Researcher: The target is Death on curing protein, with this sequence: MAYRVVWSPKAVEDVEAIAAYIARDSPSYAAAVVQRVIEITSKLSEEAKHGRLIPEIEESTIIEQFAYSYRLIYRIESDIVTVAALIHGKRLLYLTD

The starting minibinder is: MKAVARLLLILLRLFSLYFKKKGEKISEEVYEEFKRIIESSGSDSEAIEKALKLLKKLLKKAE

The two are predicted to dock like this:
Amino acid sequence: MAYRVVWSPKAVEDVEAIAAYIARDSPSYAAAVVQRVIEITSKLSEEAKHGRLIPEIEESTIIEQFAYSYRLIYRIESDIVTVAALIHGKRLLYLTD
Amino acid sequence: MKAVARLLLILLRLFSLYFKKKGEKISEEVYEEFKRIIESSGSDSEAIEKALKLLKKLLKKAE
């Protein structure tokens, strides 16, 4: 089954902020992270269920995949995948939907 | 602007910074081709594929 992938504004802002933060010291690592995020999200239309459930959240629709040390957070509802956030891997996720 | 377009432009900026730190610049032709890919591609998948291929060519030439 193919999903329709959409981005929340917050997720785009997260990528931009994280990229800017990393790029202060390492533009090459910042690029690697952004490229990995793009690669993961480009495959979600077919592979969204290949991520893992988030243990700190009791929501079966919210899933993560890792882009290096960062957690890419997305939600699956019906045939829509919404890219919701990008956070550092050591941070706990708090969603306020 | 579509989220994918914004992400690809962020990526191009990061490549530009990377080359600048090495004393190099991305040519105007590359910037224009990148923008054309974003503007003319029929799907996000097509834009991503073409944009990433262009960026990979830049890395190979820099080595």

Modeller: Every structure and binding outcome here comes from computation, not experiment.

Researcher: What does L14V do in the binder's first helix?

Modeller: Predicted affinity decreases, so the starting design remains the reference, the best design so far. Leu14 lies against the target's Ala30, Ala31 and Val34. Valine keeps the alanines and picks up Pro27 but loses Val34, probably because it is shorter. Branching next to the backbone also makes it less suited to a helix.

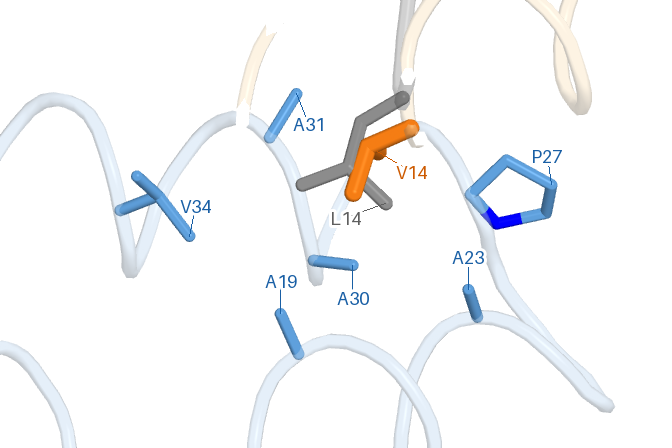
L14V beside target Pro27, Ala30, Ala31 and Val34, with the old side chain gray, the new one orange and target residues blue. In every panel, a dashed line is a polar contact in that particular model; the text goes by what most predictions agree on, which may be fewer bonds.

Researcher: And L14E, at the same position?

Modeller: It is strongly disfavored by the calculation. The mutant has no reliable bound arrangement, so its contacts cannot be read. A plausible cause is the cost of stripping water from a charged group where leucine met the target's nonpolar alanines and valine.

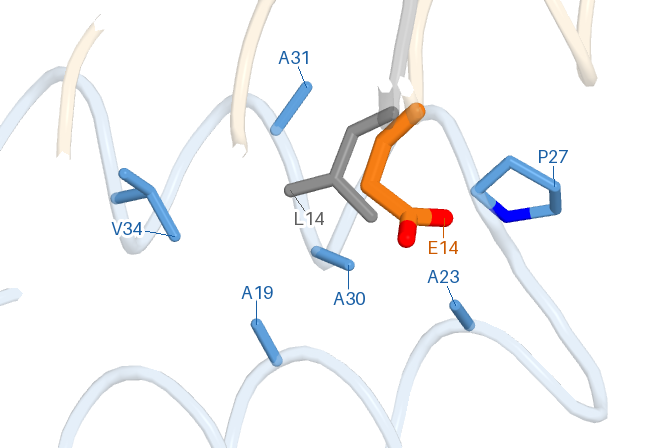
L14E overlaid on the reference pose, near target Ala30, Ala31 and Val34.

Researcher: How does L7Y fare, earlier in that helix?

Modeller: Predicted affinity decreases sharply. The binder's Leu7 nestles among the target's Trp7, Val15 and Ile38, whereas the tyrosine mutant cannot be placed with confidence. A rigid ring tipped with a hydroxyl may be too bulky or too polar for this hydrophobic patch.

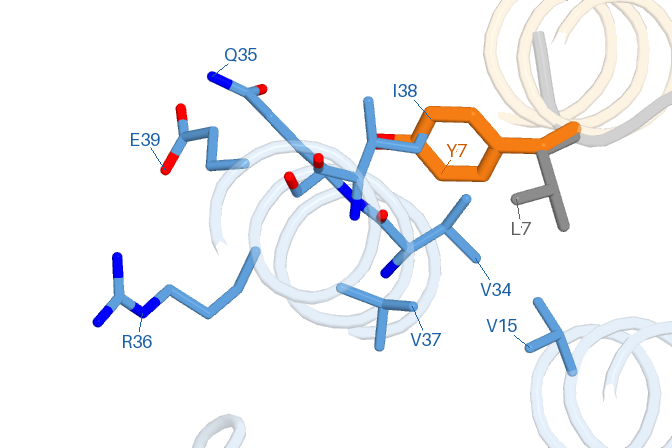
L7Y superimposed on the reference pose, with target Val15, Val34, Gln35 and Ile38.

Researcher: What about K21R, toward the end of the first helix?

Modeller: The calculation favors it, and this mutant becomes the reference. Lysine rests against the target's Pro27. Arginine preserves that contact and adds hydrogen bonds to the backbone of target Ala23 and Arg24. Both side chains are positive, so the gain likely comes from arginine's longer reach and its guanidinium group, which can donate hydrogen bonds to neighboring carbonyl oxygens.

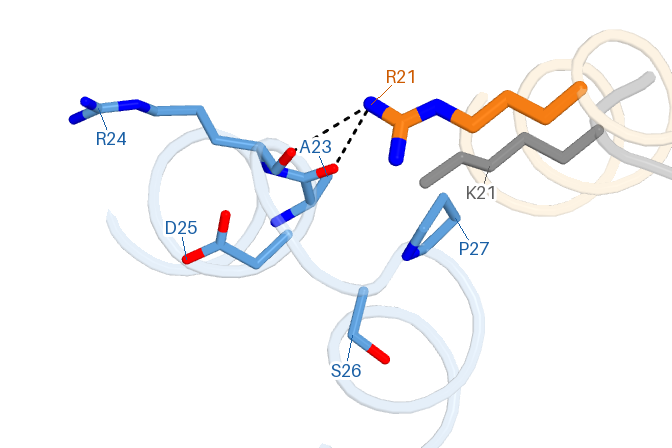
K21R alongside the target stretch from Ala23 to Pro27.

Researcher: With Arg21 in place, what happens with L17E?

Modeller: There is a large decrease in predicted affinity. Leucine and glutamate both touch the target's Pro27 from this first-helix position, so the contacts alone do not explain it. Chemistry may: proline's ring offers a nonpolar surface that suits leucine but gives a carboxylate nothing to pair with.

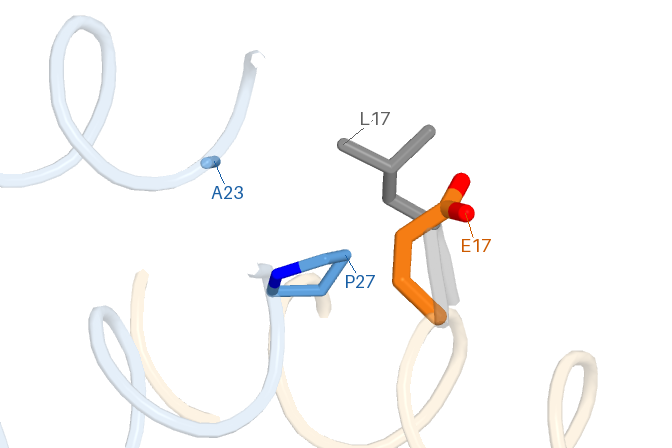
L17E next to target Ala23 and Pro27.

Researcher: How does L14V behave in the design carrying Arg21?

Modeller: The calculation strongly disfavors it. As before, valine trades the target's Val34 for Pro27 while staying against Ala30 and Ala31. The new contact seems a poor replacement for the lost one, and Leu14 stays.

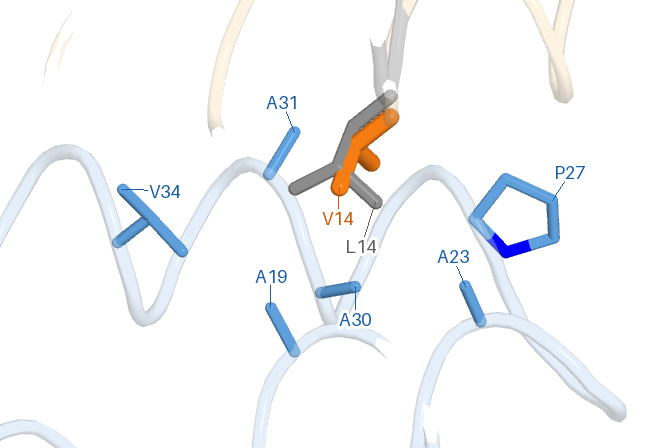
L14V with target Pro27, Ala30, Ala31 and Val34.

Researcher: What is the result for Y18H, also in the first helix?

Modeller: Predicted affinity is essentially unchanged, and the reference keeps Tyr18. Either ring leans on the target's Ser28, which suggests that this contact does not depend on tyrosine's hydroxyl or its greater size.

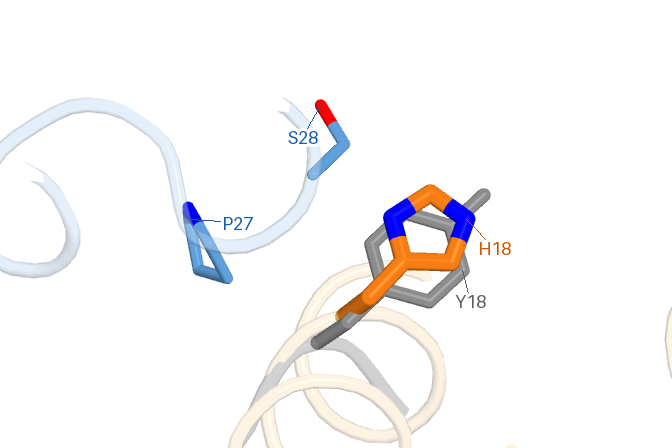
Y18H beside target Pro27 and Ser28.

Researcher: And the substitution L14P?

Modeller: Predicted affinity decreases steeply, and no trustworthy complex emerges. Proline lacks the backbone amide hydrogen that a helix uses for hydrogen bonding. It may distort the binder's main contact helix, besides removing the leucine that covers target Ala30, Ala31 and Val34.

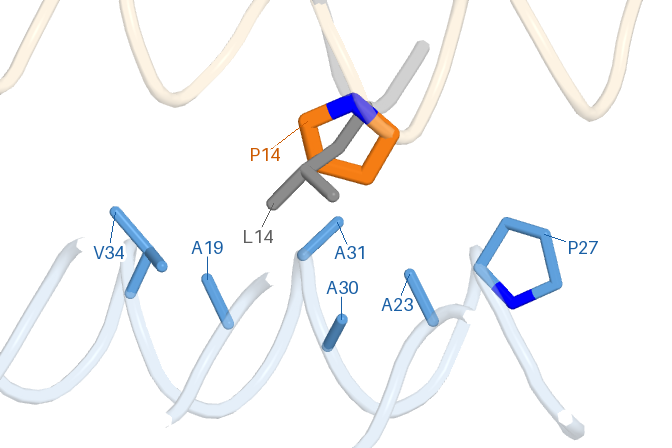
L14P laid over the reference pose, near target Ala30, Ala31 and Val34.

Researcher: What does L17M give?

Modeller: The calculation rates it about level with the reference, so Leu17 is retained. Methionine keeps the contact with target Pro27 and extends to Ala23, while the binder's Arg21 gains a hydrogen bond to the backbone of target Asp25. These additions bring no clear benefit, perhaps because ordering a flexible methionine has its own cost.

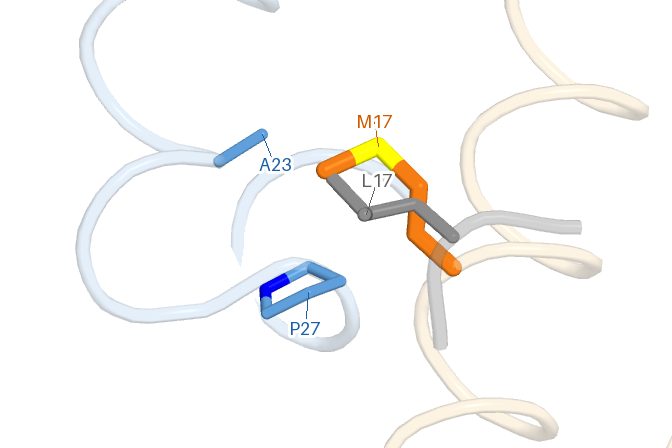
L17M near target Ala23 and Pro27.

Researcher: How about L8K, in the same helix?

Modeller: This mutant is heavily disfavored by the calculation, and its placement on the target is uncertain. The binder's Leu8 only grazes target Ile38, so direct contact hardly accounts for the loss. Leucine might support the binder's own fold, or lysine might bring charge too close to the nonpolar interface.

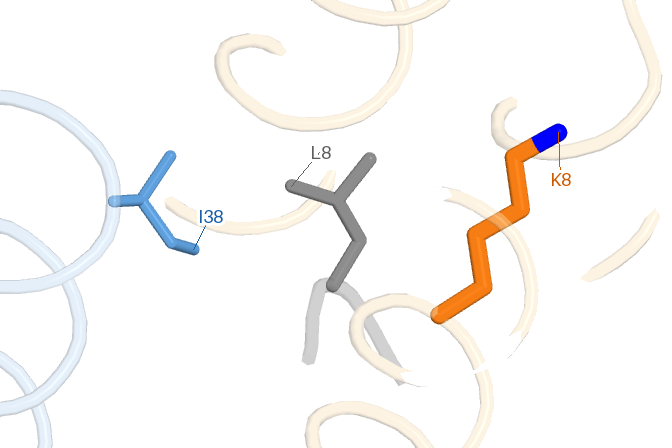
L8K with target Ile38.

Researcher: What happens with L17V?

Modeller: Predicted affinity decreases. Valine still meets the target's Pro27, as leucine does, so no lost partner explains the result. Since methionine is tolerated and glutamate is not, the position appears to prefer a side chain that is both nonpolar and fairly long. Valine's lower helix propensity could contribute too.

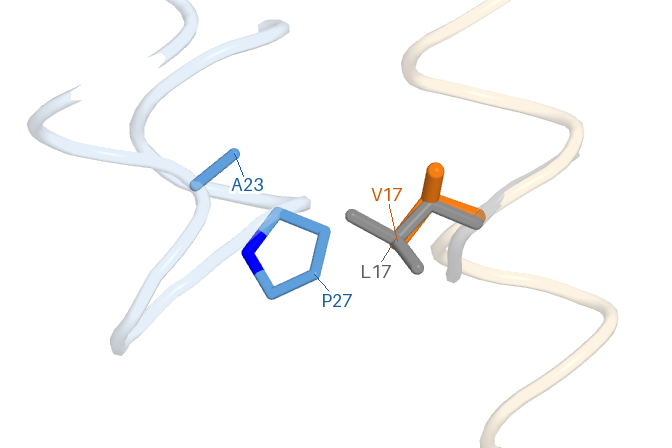
L17V beside target Ala23 and Pro27.

Researcher: And Y31K, in the binder's second helix?

Modeller: Predicted affinity stays about the same, and the substitution is not carried forward. Neither tyrosine nor lysine makes lasting contact with the target from here, which probably explains why such different chemistry matters so little.

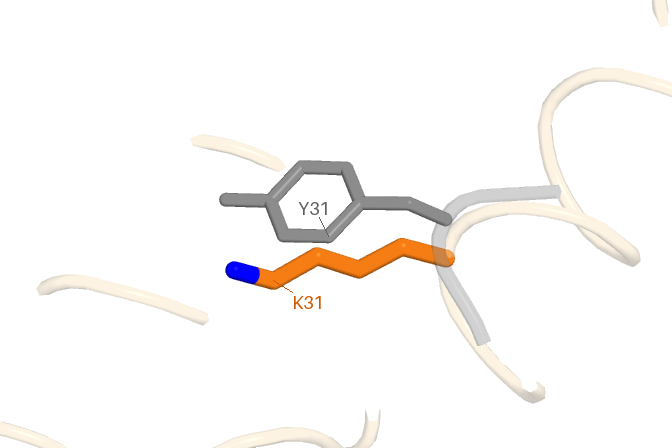
Y31K on the binder, with no target residue near enough to be drawn.

Researcher: Back in the first helix, what does I10L do?

Modeller: Predicted affinity increases, making this the new reference, with I10L+K21R. Isoleucine contacts the target's Glu16. Leucine keeps that contact and also reaches target Val15, Ala19 and Val34. The two side chains are isomers, so shape is the likely reason: branching farther from the backbone seems to put the methyl groups where they fit the nonpolar surface. Leucine also tends to sit more comfortably in a helix.

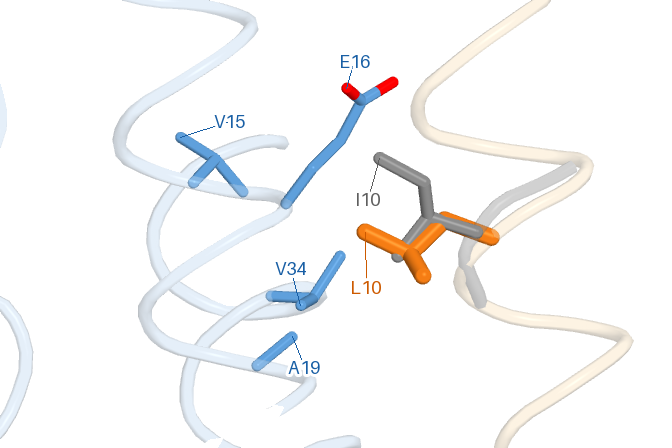
I10L among target Val15, Glu16, Ala19 and Val34.

Researcher: With Leu10 now one helical turn away, how does L14V fare?

Modeller: It is again strongly disfavored by the calculation. Valine holds on to target Ala30 and Ala31 and gains Pro27, but gives up Val34. Although the binder's Leu10 reaches Val34 in the reference, that apparently does not make the longer side chain at position 14 dispensable.

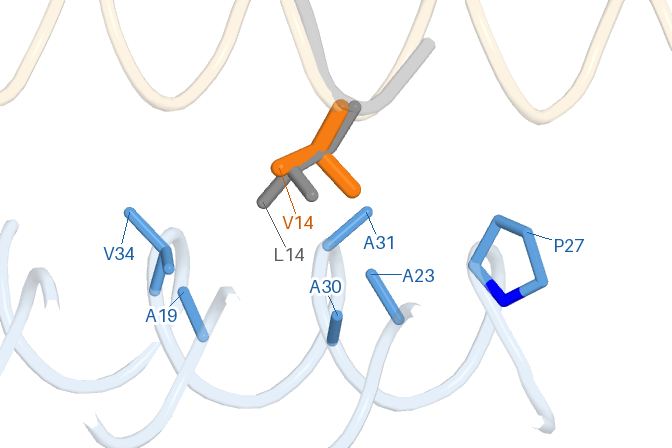
L14V near target Pro27, Ala30, Ala31 and Val34.

Researcher: What is the effect of R21I?

Modeller: Predicted affinity decreases greatly. Isoleucine still touches target Pro27, but its hydrocarbon side chain cannot make arginine's hydrogen bonds to the backbone of Ala23 and Arg24. Contacts shift elsewhere as well: binder Leu8 settles against target Ile38, binder Ile48 gains target Ser42, and binder Leu10 loses target Val15. Together with the K21R result, this suggests that the hydrogen bonds anchor this end of the helix and help set its position.

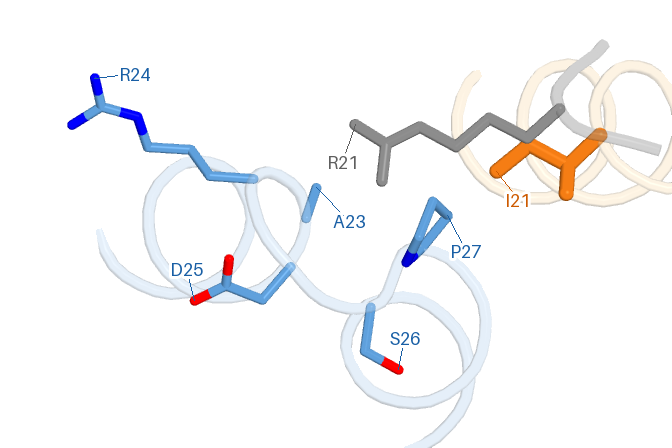
R21I alongside target Ala23, Arg24, Asp25, Ser26 and Pro27.

Researcher: And L11A, midway along the first helix?

Modeller: The calculation disfavors it by a wide margin, so the reference stands. Leu11 spans the target's Ala31, Val34 and Gln35, and the alanine mutant yields no dependable binding geometry. Alanine suits helices well, so the likelier problem is that its lone methyl group leaves a gap in the middle of the interface.

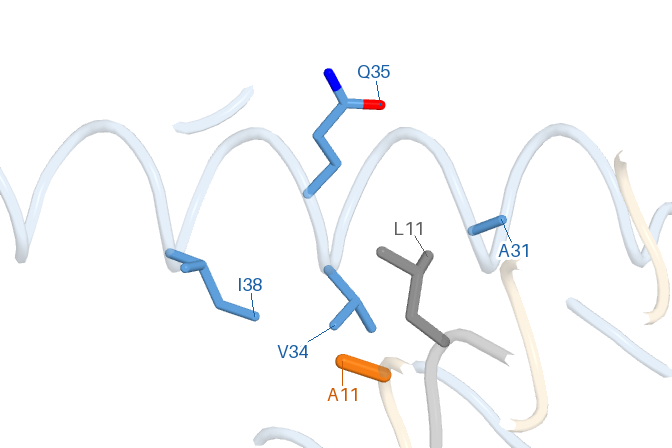
L11A with target Ala31, Val34, Gln35 and Ile38.

Researcher: Which design comes out best overall?

Modeller: The I10L+K21R mutant. The calculation favors it over the starting design, and its interface is predicted with confidence. Its sequence is: MKAVARLLLLLLRLFSLYFKRKGEKISEEVYEEFKRIIESSGSDSEAIEKALKLLKKLLKKAE

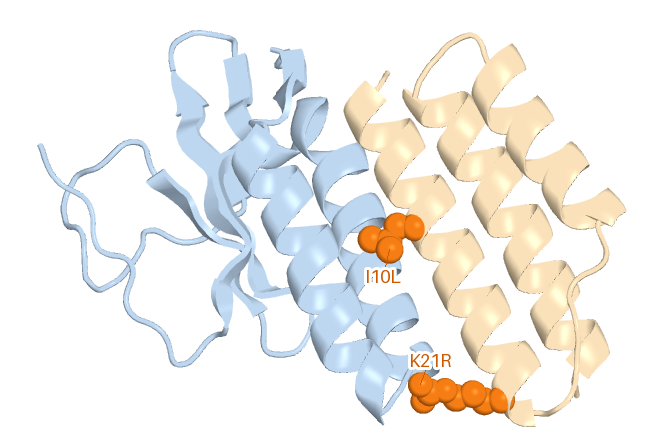
The whole final complex, with the target pale blue, the binder pale orange and the side chains changed by I10L+K21R as orange spheres.

Researcher: What does this target want from a binder, then?

Modeller: The predictions favor a helix presenting leucines at binder positions 7, 10, 11 and 14 to a largely nonpolar target surface that includes Trp7, Val15, Ala19, Ala30, Ala31, Val34 and Ile38. Near target Pro27, they favor leucine or methionine at binder position 17, and arginine at 21 to hydrogen-bond with the target backbone. Position 18 accepts tyrosine or histidine, and position 31, away from the target, accepts tyrosine or lysine.

The modelled interface also has a salt bridge from binder Arg6 to target Glu16, with further packing from binder Ala3, Phe15, Ile48 and Leu52, though no mutant tests their importance.

On the binder, the predictions argue against glutamate at 14 or 17, lysine at 8, tyrosine at 7, proline at 14 and isoleucine at 21. They also disfavor shortening the leucines at 11, 14 and 17, so a nonpolar side chain appears to need suitable reach and shape as well.